Nanobody design against a Planctomycetaceae peptidyl-prolyl cis-trans isomerase

A phenylalanine in one of the target's loops stood out at this site, with side chains from all three CDRs and the framework of the starting nanobody gathered around it. The target was a peptidyl-prolyl cis-trans isomerase from a Planctomycetaceae bacterium, possibly one domain of a longer protein. Every structure and every effect on binding described here was predicted by computation, and none was measured.

Target sequence: MDADAPKEFSTTASGLQYRILRKSDQIKPTAAGIVVVHYRGRLSDGTVFVNSYEGGKPQQVALGKTIQGWQEGLQLIGRGGLIDLKIPPELAYGEAGFVDFSIPPNAVLRYRIELIDVR

Starting nanobody (VHH) sequence: QVQLQESGGGLVQAGGSLRLSCAASGYTFSTLAMGWYRQAPGKEREFVAAIGPDGGTHYADSVKGRFTISRDNAKNTVYLQMNSLKPEDTAVYYCAAPELANLSALYWGQGTQVTVSS

Structure prediction before any mutation:
């Protein structure tokens, strides 16, 4: 995390909230691209629902196959960057949620994503 | 390629126990939730249990207190311990894994048959 990282979230036109924790001038991903990431996702109550750091290995992900908040959010940083996202439900799992895996209806998702590589 | 392989099914008398296993490959097992579903003949596939990366568990009401989901991240394996089995637990049991960064898109195993006789 950069020493001067913002403490407040910024909001994009889509309603995505973000703050860049570690800046990078390296290549940014495109919507059609593949990224290699570490990430942790939390619900508003603090419950962790995904965490790539537990396995110790970064994950290769086709960006176009992710929820919309990821697609927009990862294009805000370059390779080596670290970003916090607050993703409203319309950019995630919506009014339906996904209750089988404990995502409630209308959930706001908190992610911290480290962009390891752009491929 | 994500692949899920269930094992441990079989025939068991009512009141008995079985332990199902699901080995995952091509999937970073420790980063995401894993779950079990089941499908009885002529019925829709239904949720049974899920376990999150932090070990948090979630169960269908019909199996609470009888079934226990667990995971072994070193072996990339999720388990379903089924106790106090009833004839209505008879089904094909499927392991399920969410796709990365989109939990509503699930990968499925081939299924393992569990038959509970009275």
């Amino acid at each position: 995390m950069d020493a001067d990282a913002p403490k407040e979230f910024s909001t994009t036109a889509s309603g995505l909230q973000y703050r860049i924790l570690r800046k990078s001038d390296q290549i940014k991903p495109t919507a059609a691209g593949i990224v290699v990431v570490h990430y942790r996702g939390r619900l508003s109550d603090g419950t962790v629902f995904v965490n790539s750091y537990e396995g110790g290995k970064p994950q290769q992900v086709a960006l176009g196959k992710t929820i919309q908040g990821w697609q927009e959010g990862l294009q805000l940083i370059g390779r080596g960057g670290l970003i916090d996202l607050k993703i409203p439900p319309e950019l995630a799992y919506g009014e339906a949620g996904f209750v089988d895996f404990s995502i409630p209806p209308n959930a706001v998702l908190r992610y911290r994503i480290e962009l390891i590589d752009v491929r | 390629q994500v692949q899920l392989q269930e094992s441990g099914g079989g025939l068991v008398q009512a009141g008995g126990s079985l332990r199902l296993s699901c080995a995952a490959s091509g999937y970073t097992f420790s980063t995401l939730a894993m779950g079990w579903y089941r499908q009885a003949p002529g019925k829709e596939r239904e949720f049974v249990a899920a376990i999150g990366p932090d070990g948090g568990t979630h169960y269908a009401d019909s199996v609470k207190g009888r079934f226990t989901i667990s995971r072994d991240n070193a072996k990339n394996t999720v388990y379903l311990q089924m106790n106090s089995l009833k004839p209505e637990d008879t089904a094909v049991y499927y392991c399920a894994a969410p796709e990365l960064a989109n939990l509503s898109a699930l990968y499925w195993g081939q299924g393992t048959q569990v038959t509970v006789s009275s």

Residues were numbered sequentially along each chain, without an antibody numbering scheme. The phenylalanine was the target's F101, which shared its loop with Y93, F98, D100 and I103. The site also took in strands carrying the target's Y39, F49, V50, Q59, V61 and Y111, and a partly helical stretch from G64 to Q71. Each step made several replacements in the current lead, initially the starting sequence, and was judged against it.

Step 1 put G52M and P98L on the binder, and predicted binding went sharply up. In CDR2, the glycine had made no lasting contact, whereas the methionine reached the target's F49, F101 and S102. In CDR3, the proline had rested on target F101 alone, and the leucine added target F98. Both replacements brought more nonpolar surface to the aromatic rings, a plausible source of the gain, though their shares could not be separated. This design became the current lead.

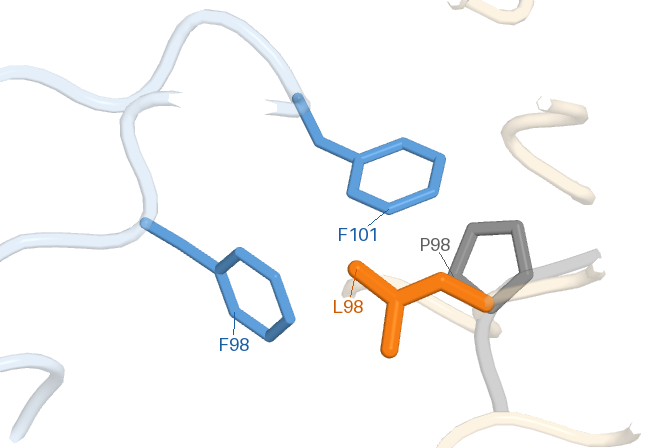
P98L is shown with target F98 and F101, with the old side chain in gray, the new one in orange and the target's residues in blue. These views use one predicted model apiece and draw its polar contacts as dashes; the text follows the consensus of the predictions, so the two can differ.

Step 2 tried G35L, M52R, L100A and N102L, and the variant's modelled grip was far looser than before. No reliable pose emerged, so only the old contacts could guide interpretation. The binder's M52 had lain against the target's F49, F101 and S102, and its L100 against F49 and V50. A charged arginine and a small alanine may have served those largely nonpolar surfaces poorly. Binder G35 had only grazed target F101, and binder N102 had only grazed K65 and T66. The lead was retained.

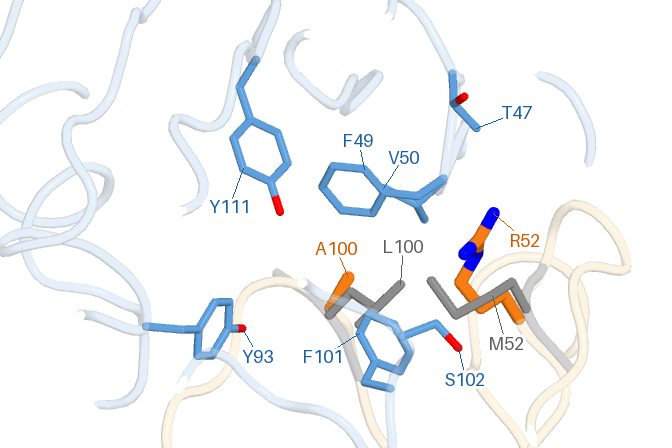
L100A and M52R are shown with target residues including F49, V50, F101 and S102.

The sequence in step 3, containing L98G and A101P, was predicted to bind much more loosely and was set aside. Its position on the target was again uncertain. Glycine removed the side chain that had covered target F98 and F101. The binder's A101 had sat against target W70, and proline there would have stiffened the loop and removed a backbone NH available for hydrogen bonding. Either change could have unsettled CDR3.

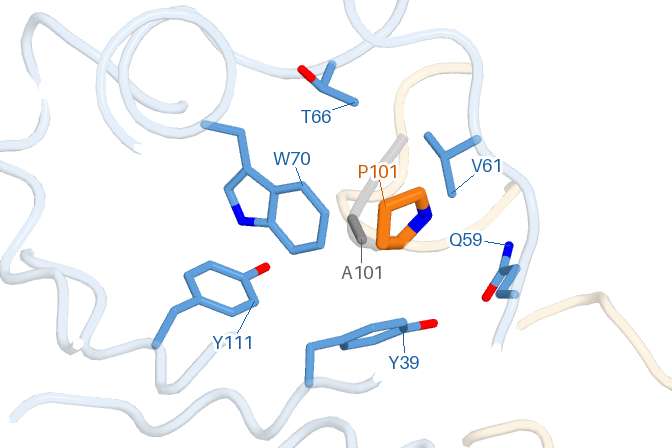
A101P is shown with target residues including Y39, V61, W70 and Y111.

Given T28P and L100V in step 4, the model expected diminished binding. Proline in CDR1 gave up the threonine's contact with target Q59, and binder T31 lost Q59 too. In CDR3, valine still touched target F49 and formed a backbone hydrogen bond to target Y93, but it no longer reached V50 as leucine had. The new bond apparently did not make up for the lost packing, and neither replacement was kept.

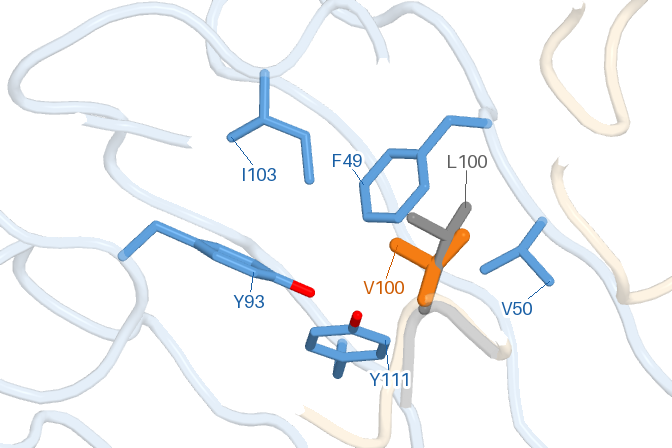
L100V is shown with target residues including F49, V50 and Y93.

Step 5 introduced N102M and L103K into CDR3, and computed binding went up. Both old residues had made only glancing contacts. The new ones both settled against the target's K65 and T66. The methionine's backbone hydrogen-bonded to target Y93, and the lysine's backbone paired with that of K65. Binder S104 also came to rest on target Y93 and F98. Closer seating of the loop seemed a likelier explanation than the added charge. This variant took over as the current lead.

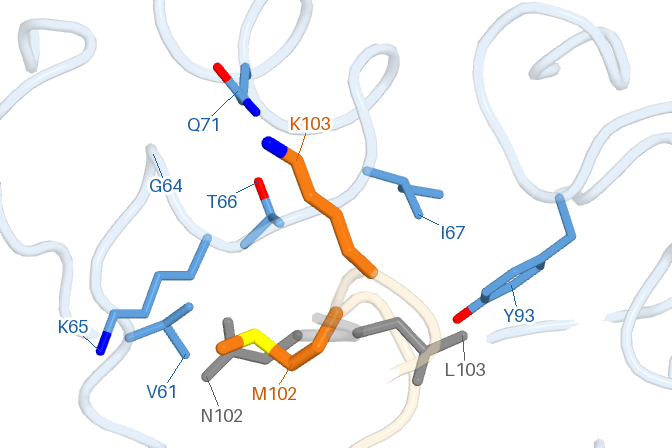
L103K and N102M are shown with target residues including K65, T66 and Y93.

With S30Y, A33Y, L98Y and L106K in step 6, the predicted grip was much looser, and the lead stood. The complex could not be modelled with confidence. Binder S30 had been marginal, just brushing target G55, but A33, L98 and L106 had all touched target F101, and the latter two also target F98. Tyrosine may have been too bulky in place of A33, and lysine at 106 would have brought a charge up to the aromatic rings. No single cause could be picked out.

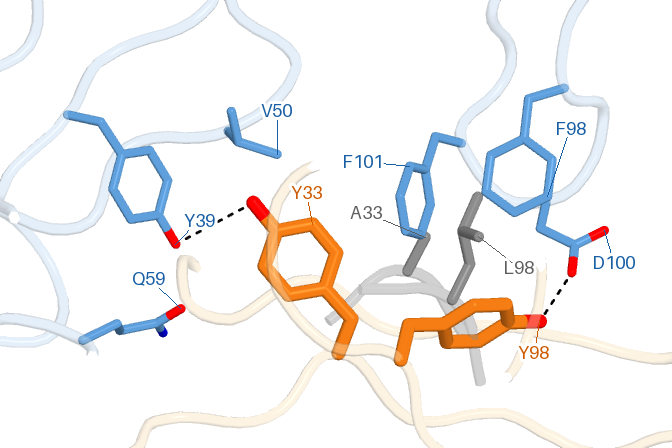
L98Y and A33Y are shown with target residues including F98, D100 and F101.

In step 7, the sequence containing T28S and G35D bound far more loosely in the prediction and was dropped. It had no dependable pose. The binder's T28 had both hydrogen-bonded to and leaned on target Q59, and serine preserved the hydroxyl. Aspartate was the more drastic change, placing a charge where glycine had sat at the edge of target F101. That made G35D the likelier cause, though it was not tested alone.

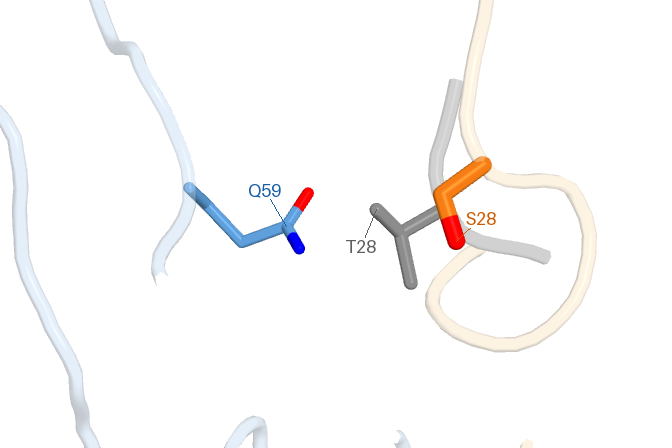
T28S is shown with target Q59.

Given G35P and D54Q in step 8, binding was expected to be greatly diminished. Locally, both replacements gained contacts. Proline packed against target F101, while glutamine in CDR2 kept the aspartate's contacts with target V48 and F49 and added V50 and a hydrogen bond to E54. However, the binder's framework Y37 lost its packing on target D100 and F101, and binder A50 lost F101. Filling the space at position 35 may have displaced the ring from its other partners. The lead did not change.

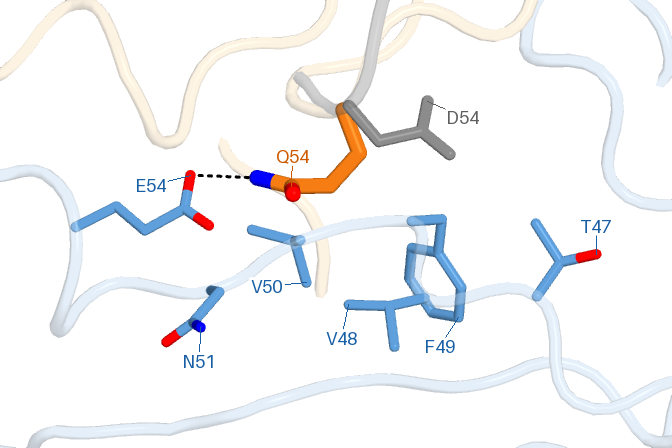
D54Q is shown with target residues including V48, F49, V50 and E54.

Step 9 placed L98F and L100Y on the binder, and predicted binding rose by a large margin. The new phenylalanine kept leucine's contacts with target F98 and F101 and extended to target Y93 and I103. The tyrosine still covered target F49 and V50, also reached I103, and hydrogen-bonded to the backbone of target F101. Binder M52 lost target F49 and S102, and binder P53 lost F49, but the broad rings evidently fitted this aromatic surface well enough to compensate. The pair was carried forward in the current lead.

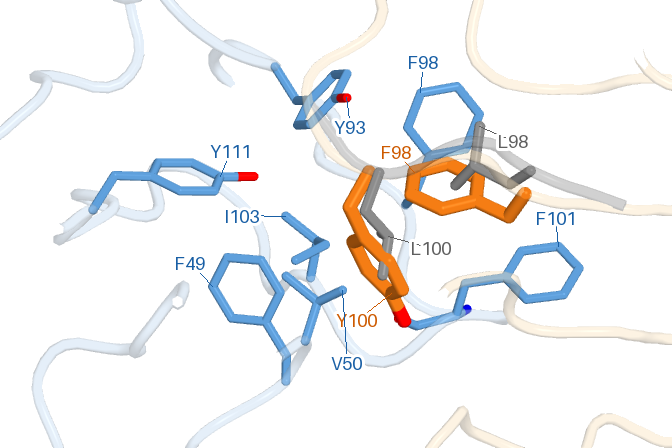
L100Y and L98F are shown with target residues including F49, V50, Y93, F98, F101 and I103.

Step 10 combined T31L, H58N, E99N and A101I, and the modelled grip was tighter than before. Isoleucine kept alanine's contact with target W70 and its backbone pairing with I67, while adding packing against target Y39, V61 and Y111. Backbone hydrogen bonds to target Y93 and Y111 passed from this position to binder Y100, and the new N99 also bonded to Y93 through its backbone. Leucine at 31 added target Q59 to the threonine's V50 and S52, and asparagine at 58 preserved the histidine's bond to the backbone of target D100. Binder M102 gained target V61, although binder K103 lost its bond to G64 and its packing on K65. Fuller occupation of the hydrophobic pocket was a plausible reason for the gain, but all four replacements entered the current lead together.

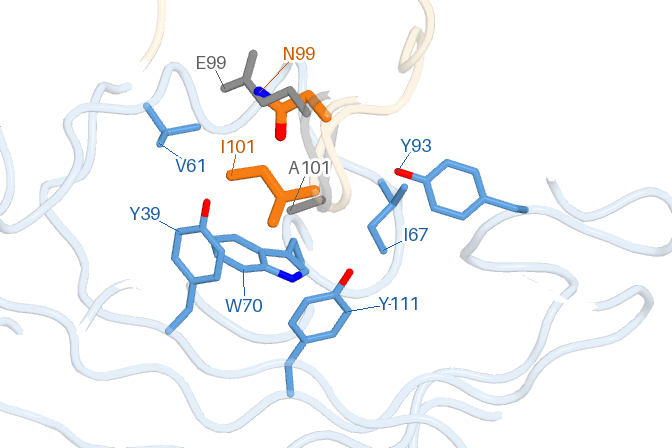
A101I and E99N are shown with target Y39, V61, I67, W70, Y93 and Y111.

The step 11 sequence, containing A50I and N99Y, was computed to bind more loosely and was not adopted. Isoleucine touched target F101 just as alanine had, but binder M52 lost that ring and binder N58 lost its bond to target D100, suggesting crowding in CDR2. Tyrosine at 99 gave up the backbone bond to target Y93 and only skimmed Y39, Q59 and Y93. The hydrogen bond from binder Y27 to target Y39 also disappeared.

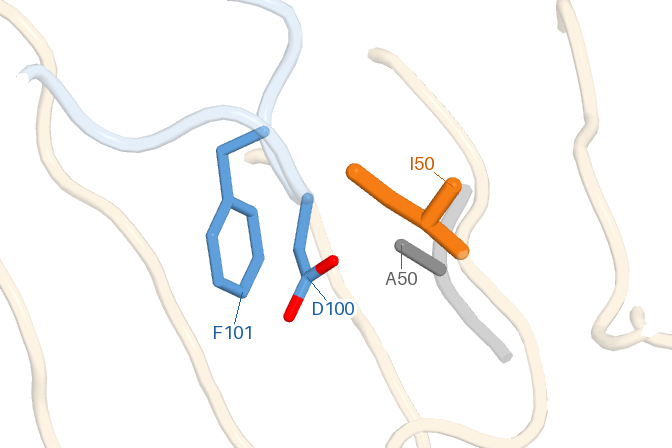
A50I is shown with target D100 and F101.

Given L31I and A50Y in step 12, the model expected weaker binding, so the lead remained. Isoleucine held target V50 and S52 but fell short of Q59. Tyrosine lay against target D100 and F101 and hydrogen-bonded to S102. Yet the binder's M52, N58 and Y27 lost the same contacts as in step 11. The repeated pattern suggested that a larger residue at 50 gained its place at the expense of other contacts.

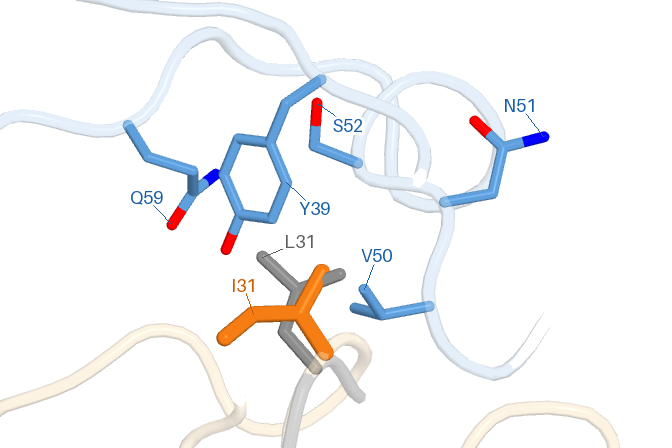
L31I is shown with target residues including V50, S52 and Q59.

Step 13 made Y27M, T28Y, K103S and L106M, and predicted binding was about flat. Methionine at 27 lost the bond to target Y39. Tyrosine at 28 traded the bond to target Q59 for packing on it and a bond to the backbone of Q60, while binder L31 lost Q59. Serine kept the backbone pairing with target K65 and added a side-chain bond to that backbone, and methionine at 106 still covered target F98 and F101. Gains and losses may have cancelled, and the lead was kept.

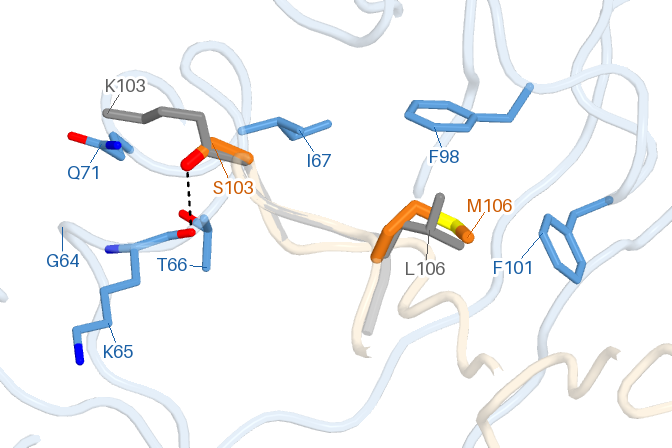
K103S and L106M are shown with target residues including K65, F98 and F101.

The G35F and A105M variant of step 14 had a far looser predicted grip and was discarded. Phenylalanine reached target F101, but binder A33 and A50 lost that ring and binder N58 lost its bond to target D100, echoing the displacement in step 8. Methionine at 105 found no stable partner, whereas alanine had rested on target Y93. Renewed contacts from binder K103 to target G64, K65 and T66 did not offset these losses.

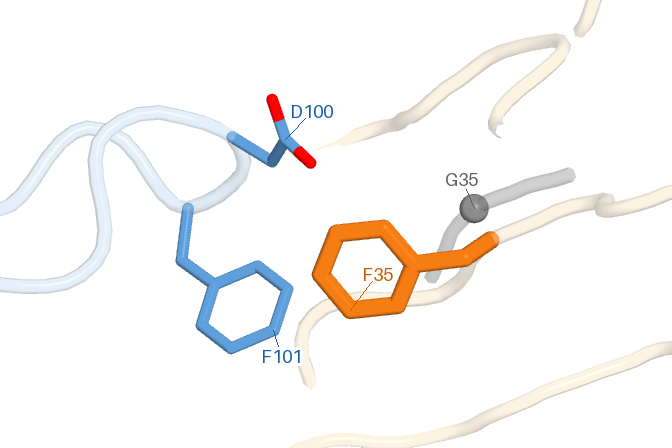
G35F is shown with target D100 and F101.

In step 15, the sequence containing N58H and A105E was predicted to bind more loosely, leaving the lead in place. Histidine kept the bond to the backbone of target D100 and added packing there, so its contacts did not explain the decline. Glutamate, like methionine before it, lost alanine's contact with target Y93. Binder N99 also lost its bond to Y93, and binder F98 lost target I103. A long side chain at 105 may have disturbed the seating of CDR3.

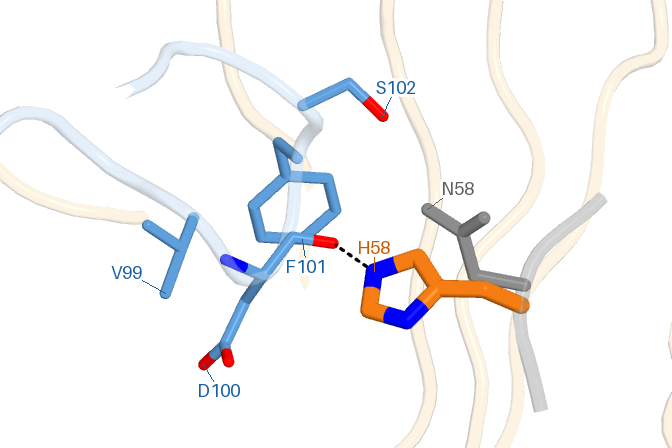
N58H is shown with target V99, D100, F101 and S102.

Given T28S, M52S, A96K and F98Y in step 16, the model expected greatly diminished binding, and none was kept. Serine at 28 preserved the bond to target Q59, but serine at 52 lost methionine's contact with target F101. Lysine at 96 pressed against that ring, which alanine had scarcely touched, and binder L106 lost it. Tyrosine at 98 retained target Y93, F98 and F101 but not I103. Together these changes probably disrupted the nonpolar enclosure around target F101.

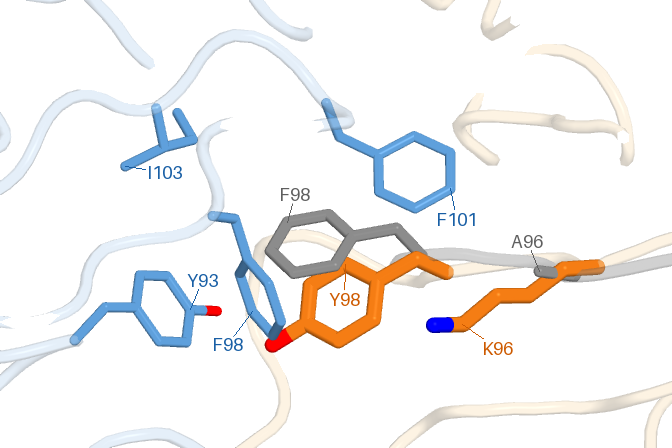
F98Y and A96K are shown with target Y93, F98, F101 and I103.

The best design overall was the lead from step 10, carrying T31L, G52M, H58N, P98F, E99N, L100Y, A101I, N102M and L103K relative to the start. It was predicted to bind far better than the starting nanobody, with a confidently modelled interface.

Its sequence: QVQLQESGGGLVQAGGSLRLSCAASGYTFSLLAMGWYRQAPGKEREFVAAIMPDGGTNYADSVKGRFTISRDNAKNTVYLQMNSLKPEDTAVYYCAAFNYIMKSALYWGQGTQVTVSS

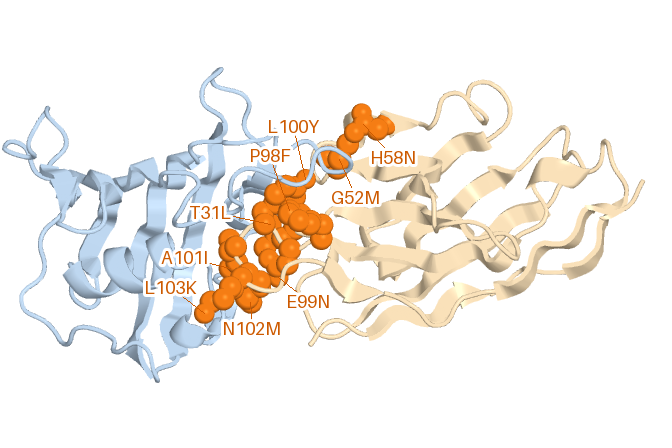
The whole final complex is shown with the target in pale blue, the binder in pale orange and the side chains that differ from the start as orange spheres.

The predictions favored a close nonpolar enclosure for target F101, built from binder M52, F98 and L106 alongside the small A33 and A50, with framework Y37 and F47 meeting target D100. They favored aromatic rings at binder positions 98 and 100, with phenylalanine spanning the target's Y93, F98, F101 and I103, and tyrosine covering its F49 and V50. Isoleucine at binder 101 suited the pocket of target Y39, V61, W70 and Y111, and methionine at 102 suited the adjoining V61, K65 and T66. CDR3 backbone bonds to target K65, I67, Y93 and Y111 accompanied this packing, as did side-chain bonds to the backbone of target D100 from binder 58. Binder positions 27, 28, 103 and 106 tolerated one joint substitution.

The predictions disfavored variants that replaced binder G35, enlarged A50 or A105, shrank the side chains at 52, 98 or 100, or brought charge up to target F101. Since replacements always came in groups, these were trends rather than isolated effects. Above all, they favored added bulk only where it left the surrounding contacts largely intact.